The target was nucleoside 2-deoxyribosyltransferase.

Target sequence: MKKYVYLAGPIAGCTADEGNSWRYLVQDRLPHNIIGISPLRCEPLKKGMVYTDDGATDPMWSDARAINAKNWLDTESSDLVLAYLPKYMNDRRPSIGTIIEIGWAIGLRKPLIVVSDDEYMMEHPLIQRNASWRLDNLDDAVEVIIGLFNDYVNPQQEGMLRG

Starting minibinder sequence: EPLAAQYNPQYLVDRLEFLLGEVAKNPSLSEEEKAREGQARRERMAAKYFETLEALYEFLRKYA

Here is the predicted structure of the unmutated complex.
Amino acid sequence: MKKYVYLAGPIAGCTADEGNSWRYLVQDRLPHNIIGISPLRCEPLKKGMVYTDDGATDPMWSDARAINAKNWLDTESSDLVLAYLPKYMNDRRPSIGTIIEIGWAIGLRKPLIVVSDDEYMMEHPLIQRNASWRLDNLDDAVEVIIGLFNDYVNPQQEGMLRG
Amino acid sequence: EPLAAQYNPQYLVDRLEFLLGEVAKNPSLSEEEKAREGQARRERMAAKYFETLEALYEFLRKYA
């Protein structure tokens, strides 16, 4: 049975490499039954460009309401949220979208992993008290995800690893 | 319908090219190891998004 992990993190102000590389690496390391959902999956970046807040390809429908709806649906439909907030990206341009998605995950009671090397961010009361895991590297986050979905056997869900 | 149908095709091409590039530039891998690791990425993407390796190769002929 497939599990979906929403890959929340900086987008606006990022190059294609900055927005996609960490998401691609996480997706590659997840086993076949765990799907990392990137918010960038529908809109590849043209060469030489930087992602903007309105990233959609159709000018008529590419507004804040459409972006908000897609990100909400991705968050609400996921089995877990992985939020990546590295200090160097956040210091350059704070990711308000990611903070909002963290808030959605908390309110929806989704399992939430926050990955950041930013001590100020990680000690914020809402992060400290509400994140299911607070980690400083993505490798550990992948291990938690695999352990949770593939190694943990809930007594009421015997055979959950069968398709 | 395979999962790939829910994606912009260029996103999946870009993702595979990135992963193959990371393998190709890894100084800790021999040429044989690079070939094996590159094929492993193709196989994982096929299994996860296309169902078969043949479907992935057809997709790459069309969009890559």

Nothing was measured at the bench; all structures and binding effects were computational predictions.

Round 1 introduced p.Asp14Asn and p.Asn26Asp into the binder, and the pair outperformed the starting design in silico. In helix 1, Asn14 grazed target Tyr24 and Pro44, as the aspartate had, and also brushed Leu45. Loop position 26 made no lasting target contact in either form. Removing a charge beside nonpolar side chains may have helped, but neither mutation was tested alone. Both entered the working design.

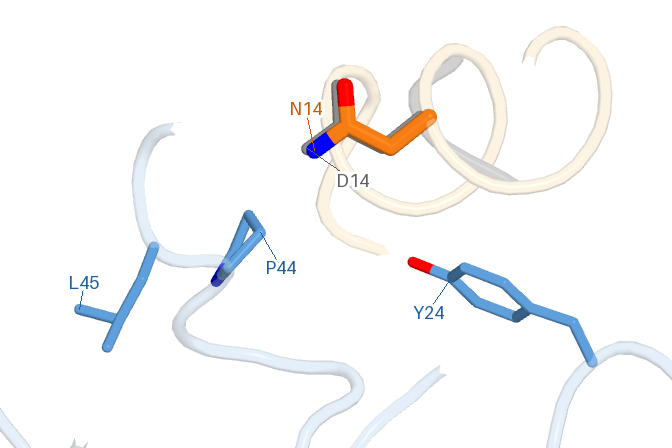
The p.Asp14Asn site, with the old side chain in gray, the new one in orange, and target Tyr24, Pro44 and Leu45 in blue. Dashes in these pictures mark polar contacts in a single prediction; the text counts only contacts that most of the models share.

Round 2 combined p.Asn8Arg and p.Arg44His, which left predicted binding about the same. Loop residue Arg8 still lay against target Cys42 and Pro44, adding a hydrogen bond to the Cys42 backbone and a salt bridge to Asp58. In helix 2, His44 traded the arginine's salt bridge with target Asp28 for hydrogen bonds to the backbone of Asp28 and Leu30. Gains and losses may have cancelled, and neither mutation was kept.

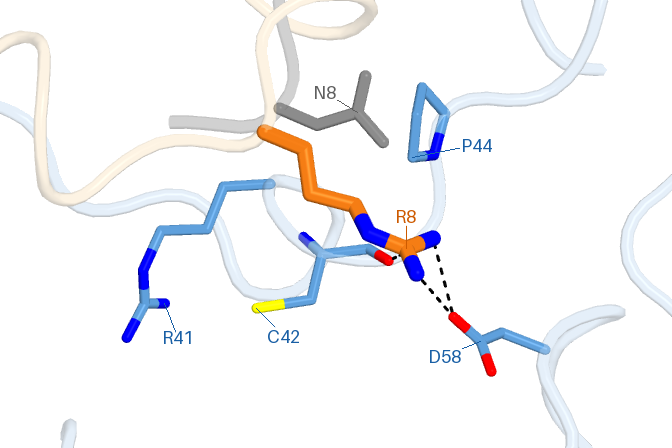
Binder p.Asn8Arg beside target Arg41, Cys42, Pro44 and Asp58.

Round 3 tested p.Arg41Ala and gave a large predicted loss. The binder's Arg41, in helix 2, had formed a salt bridge with target Asp28; with alanine there, the binder could not be placed reliably on the target. A methyl group offers neither charge nor reach, which suggested that this ion pair helped anchor the helix. Arg41 stayed.

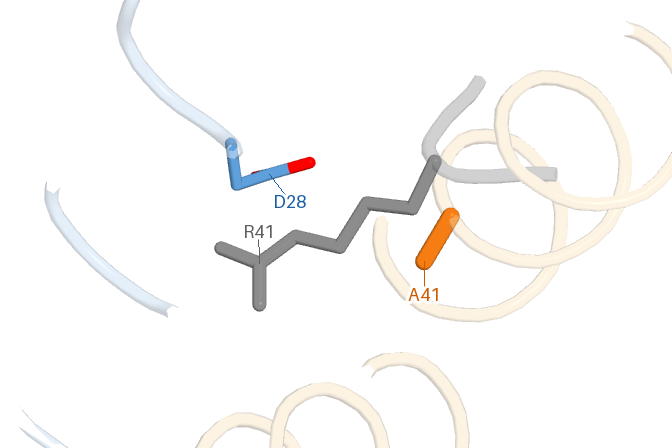
Binder p.Arg41Ala with target Asp28.

With p.Tyr11His and p.Ala47Gln in round 4, the modelled interface deteriorated. Tyr11 in helix 1 had rested against target Tyr24, Ser38, Leu40 and Arg41 and hydrogen-bonded to Gln27. His11 instead bonded to target Tyr24 and the backbone of Leu40 and Glu43, while touching Arg41 and Leu45. In helix 2, Gln47 lost alanine's faint contact with target His32.

Elsewhere, binder Asn14 engaged target Tyr24 and Leu45 more closely, but binder Asn8 left target Pro44, and binder Lys48 lost its bond to the target Pro31 backbone. The smaller ring may have shifted how the binder sat, although the two mutations were not separated. Both were dropped.

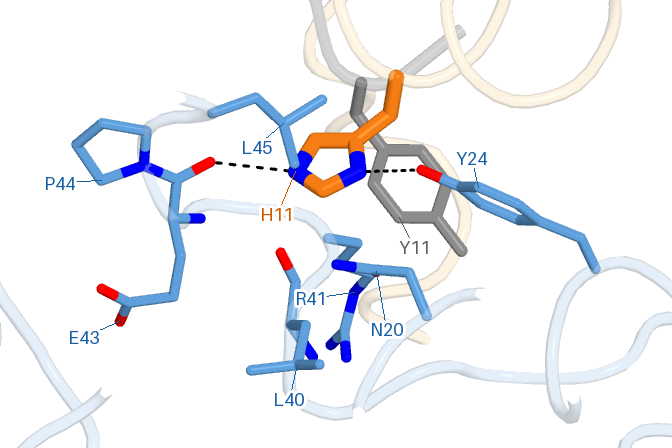
Binder p.Tyr11His among target residues including Tyr24, Leu40, Arg41, Glu43 and Leu45.

In round 5, p.Glu22Asp was predicted to strengthen binding greatly. Glu22 in helix 1 had no persistent target partner, whereas the shorter aspartate, with the same charge, just reached target Leu25. Binder Leu19 gained packing against target Tyr24, while binder Tyr11 lost its contact with target Ser38. The helix may have settled more favorably, but these small changes did not explain the size of the gain. Asp22 joined the working design.

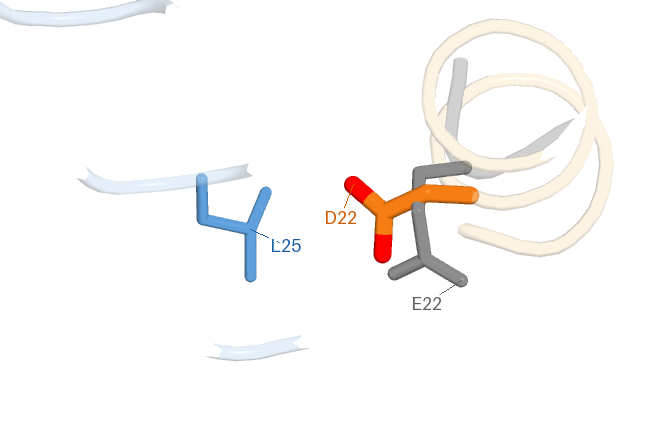
Binder p.Glu22Asp next to target Leu25.

Round 6 paired p.Asn14Leu with p.Phe18Trp, and the variant underperformed severely in silico. In helix 1, Phe18 had covered target Ser21, Tyr24 and Leu25, while Asn14 had only skimmed the surface. No dependable binding arrangement emerged for the variant. The indole may have been too large for that patch, though a cost from Leu14 could not be excluded. The pair was discarded.

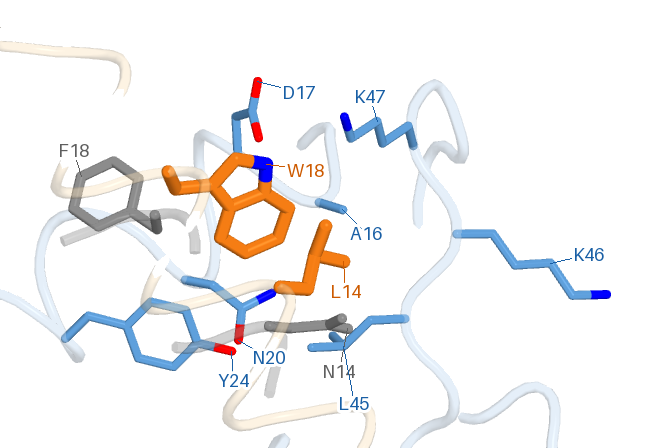
Binder p.Phe18Trp and p.Asn14Leu with target residues including Asn20, Tyr24 and Leu45.

Round 7, p.Asn14Gln with p.Arg41Ala, produced a large predicted loss. Gln14 kept the same light contacts with target Tyr24, Pro44 and Leu45, but Ala41 gave up the salt bridge to target Asp28. Binder Leu19 also came off target Tyr24, and binder Glu37 no longer sat near the like-charged target Asp28. Given round 3, losing the arginine was probably the main cause. The working design was unchanged.

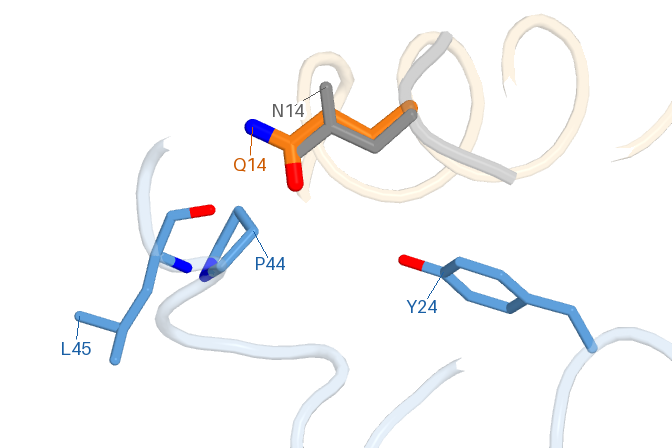
Binder p.Asn14Gln near target Tyr24, Pro44 and Leu45.

The mutations in round 8, p.Asn14Phe and p.Lys48Ile, were predicted to weaken binding sharply. Lys48 in helix 2 had hydrogen-bonded to the target backbone at Gln27, Leu30, Pro31 and Ile34 while lying against His32 and Ile35. The variant had no trustworthy placement. Isoleucine cannot donate side-chain hydrogen bonds to those carbonyls, a plausible cause, although a bulky ring at the lightly engaged position 14 may also have contributed. Neither was retained.

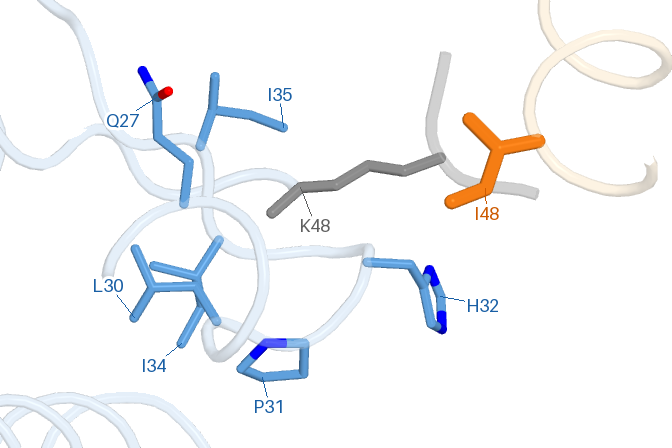
Binder p.Lys48Ile, overlaid on the earlier design's pose, with target Gln27, Leu30, Pro31, His32, Ile34 and Ile35.

Round 9 brought p.Arg15Met and p.Glu51Gly, and the modelled interface improved. Met15 in helix 1 kept the arginine's packing against target Tyr24 but gave up its contact and hydrogen bond with Gln27. Loop position 51 had no stable target partner before or after. Binder Asn8 gained a backbone-to-backbone hydrogen bond with target Arg41, and binder Tyr11 regained target Ser38. A flexible, uncharged side chain may have suited the aromatic surface, but the glycine could also have mattered. Both were carried forward.

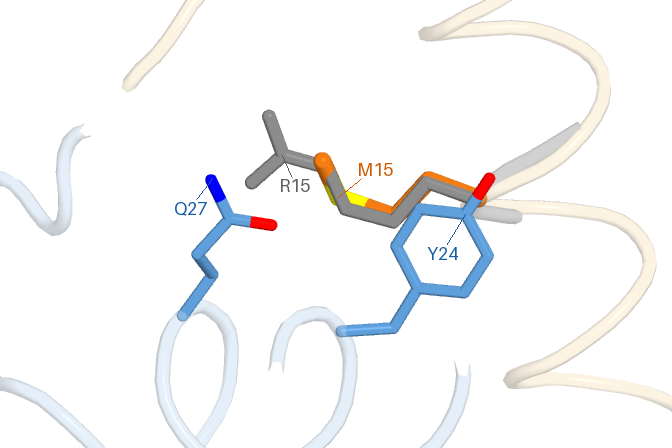
Binder p.Arg15Met alongside target Tyr24 and Gln27.

In round 10, p.Phe18Leu underperformed the working design in silico. Leucine touched the same target residues, Ser21, Tyr24 and Leu25, while packing against Tyr24 was gained by binder Asn14 and lost by binder Leu19. Hydrophobicity alone seemed insufficient, and the flat phenyl ring probably fitted this stretch of target helix better. Phe18 was kept.

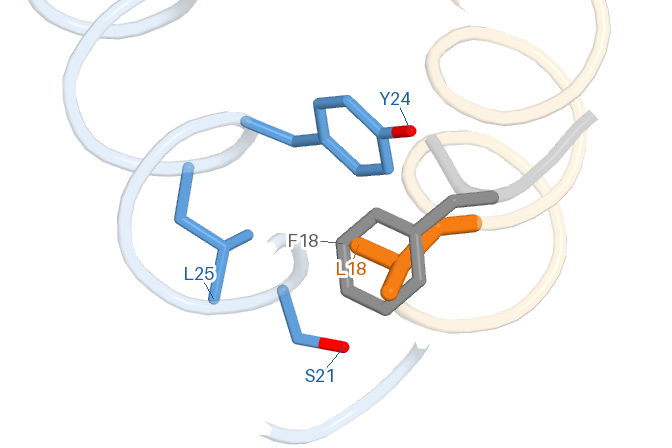
Binder p.Phe18Leu facing target Ser21, Tyr24 and Leu25.

Round 11 removed a hydroxyl through p.Tyr11Phe, at a predicted loss. The ring still met target Tyr24, Ser38, Leu40 and Arg41, but the hydrogen bonds to Gln27 and Ser38 disappeared, as did packing against Gln27 and Pro44. This partly polar site appeared to reward a ring with a hydrogen-bonding tip, so Tyr11 remained.

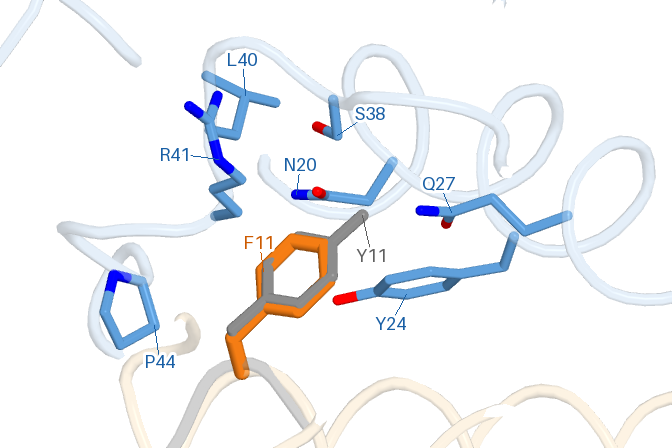
Binder p.Tyr11Phe with target residues including Tyr24, Gln27, Ser38, Leu40 and Arg41.

Under p.Asp22Trp and p.Arg41Asn in round 12, the modelled interface deteriorated drastically. Binder Asp22 had only brushed target Leu25, and binder Arg41 had paired with target Asp28; afterwards, no credible complex was obtained. Short, neutral asparagine could not replace the salt bridge, consistent with the alanine results, while the effect of the bulky tryptophan remained unresolved. Both were rejected.

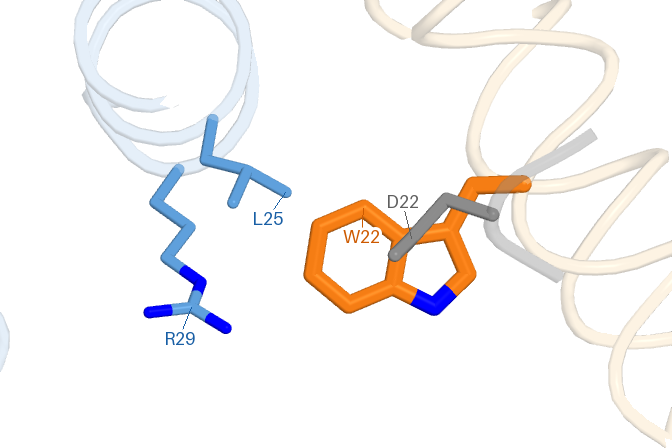
Binder p.Asp22Trp, superimposed on the earlier design's pose, with target Leu25 and Arg29.

Round 13 tried p.Ala47Val, and predicted binding was essentially unchanged. Neither side chain at this helix 2 position made sustained contact with the target, so the added nonpolar bulk apparently had nothing to bury itself against. The working design kept Ala47.

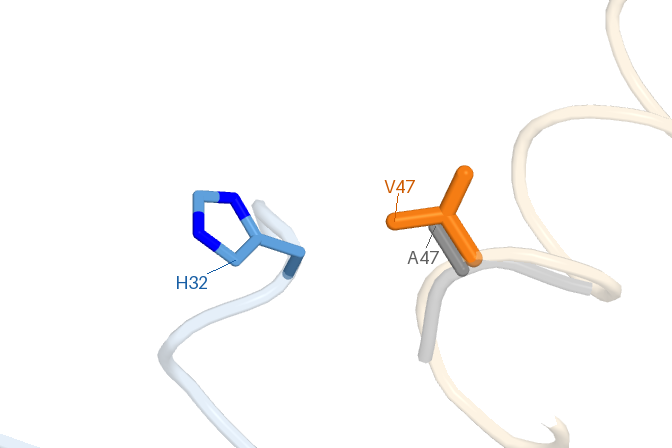
Binder p.Ala47Val and target His32.

Round 14 joined p.Tyr7Glu to p.Arg44Tyr and was predicted to weaken binding greatly. Loop residue Tyr7 had leaned on target Arg41, and binder Arg44 had formed a salt bridge with target Asp28. Glutamate might in principle have paired with the target arginine, but the variant's position was too uncertain to assign contacts. Either mutation could have been responsible, and neither was adopted.

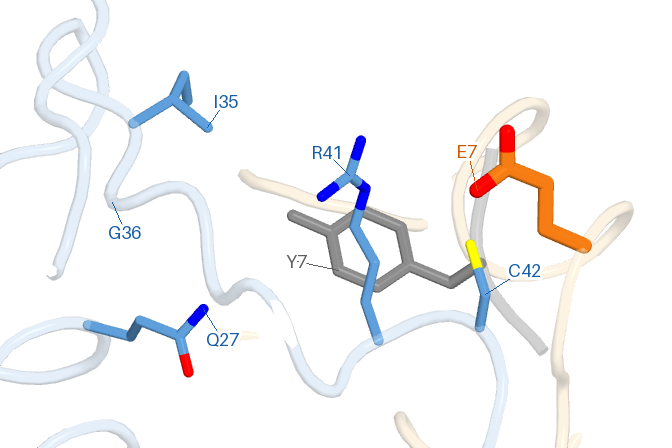
Binder p.Tyr7Glu, placed on the earlier design's pose, with target residues including Ile35, Arg41 and Cys42.

In round 15, p.Arg44Tyr alone underperformed by a wide margin in silico. Tyr44 lay against target Asp28 and hydrogen-bonded to the backbone of Gln27 and Leu30, but the salt bridge was gone. Binder Met15 picked up target Gln27, binder Leu19 lost target Leu25, and binder Glu37 was no longer close to target Asp28.

This mutation could therefore have accounted for round 14. Histidine had also removed the salt bridge in round 2 without a net penalty, so tyrosine's bulk may have added to the cost, or Arg8 may have compensated there. Arg44 was retained.

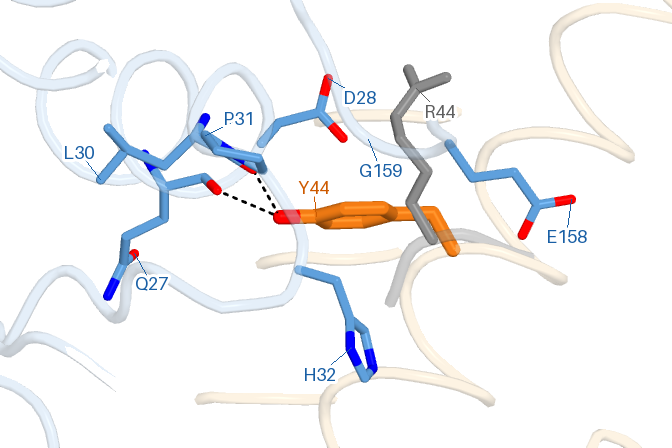
Binder p.Arg44Tyr near target residues including Gln27, Asp28, Leu30 and His32.

Round 16 introduced p.Lys48Tyr, and a large predicted loss followed. Tyr48 contacted target Pro31, His32 and Ile35 and bonded to the backbone of Ile34 and Gly36, but lacked lysine's bonds to Gln27, Leu30 and Pro31. Binder Asn8 also lost its bond to the target Cys42 backbone. As round 8 had suggested, this cluster of carbonyls seemed to prefer an ammonium group, which is charged and donates hydrogen bonds in several directions. Lys48 stayed.

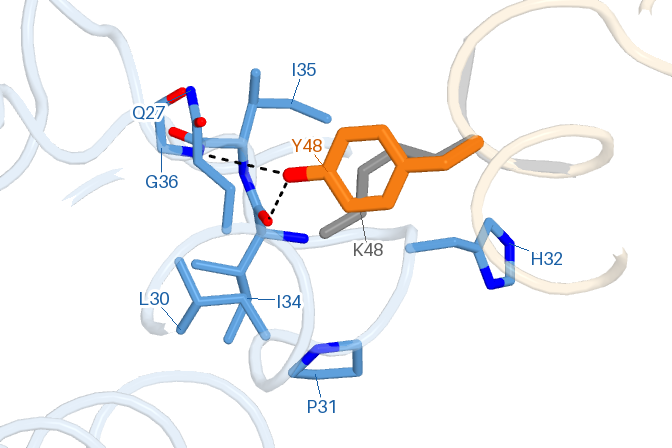
Binder p.Lys48Tyr with target residues including Pro31, His32, Ile34, Ile35 and Gly36.

With p.Ala47Ser, round 17 came out level with the working design in silico. Serine formed a hydrogen bond to target His32, where alanine had no lasting contact. That bond may simply have replaced similar ones to water. The mutation was not taken up.

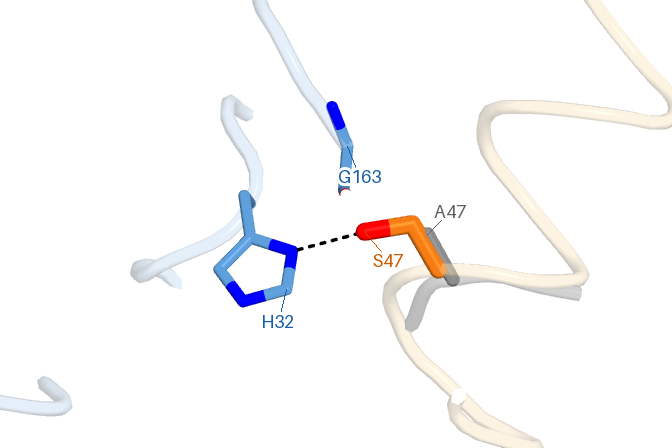
Binder p.Ala47Ser with target His32 and Gly163.

Round 18 tested p.Leu3Ile, with no appreciable predicted gain or loss. Either side chain at this loop position rested on target Ile35, and binder Tyr7 gained a hydrogen bond to the target Gly36 backbone. The patch seemed to accept both branched shapes, and Leu3 was left in place.

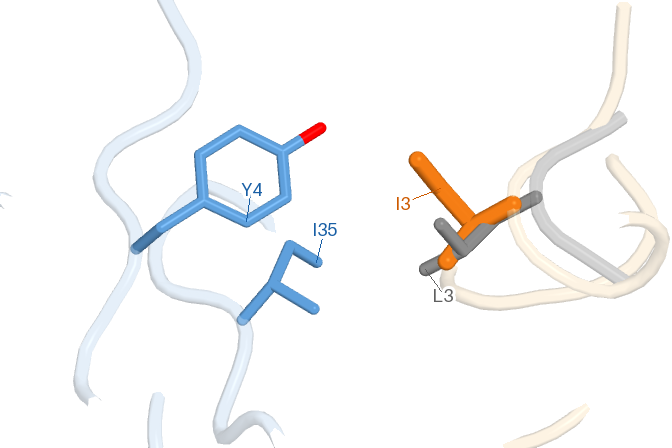
Binder p.Leu3Ile beside target Tyr4 and Ile35.

The best design overall was the working design from round 9, carrying p.Asp14Asn, p.Arg15Met, p.Glu22Asp, p.Asn26Asp and p.Glu51Gly. It far outperformed the starting design in silico, and its interface was predicted with confidence.

Final sequence: EPLAAQYNPQYLVNMLEFLLGDVAKDPSLSEEEKAREGQARRERMAAKYFGTLEALYEFLRKYA

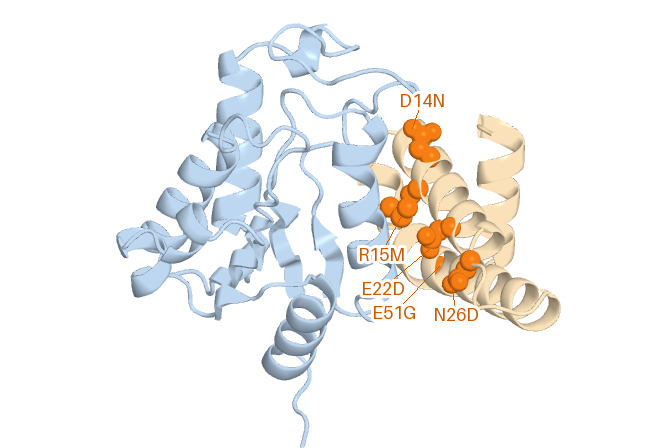
The whole final complex, with the target in pale blue, the binder in pale orange, and side chains that differ from the start as orange spheres.

The predictions favored a binder whose helix 1 presented a largely aromatic and nonpolar face to the region around target Tyr24 and Leu25. That meant tyrosine at binder position 11, with its hydroxyl reaching target Gln27 and Ser38, and phenylalanine at 18, supported by Met15 and Leu19. Aspartate was strongly preferred to glutamate at 22, the only gain traced to a single mutation; Asn14 and Met15 each arrived with a partner. Binder Leu3, Tyr7, Asn8 and Gln10 extended the modelled interface over target Ile35, Arg41, Cys42 and Pro44.

On binder helix 2, the predictions favored long, positively charged side chains: Arg41 and Arg44 for target Asp28, and Lys48 for the backbone carbonyls between target Gln27 and Ile34. They argued against a short, neutral residue at binder position 41, tyrosine at 44 or 48, and removal of the Tyr11 hydroxyl or Phe18 ring. Large aromatics at 14 and 22, and tryptophan at 18, were suspect but were tried only in pairs. Small changes at 3 and 47 were tolerated, and an extra hydrogen bond did not by itself strengthen predicted binding.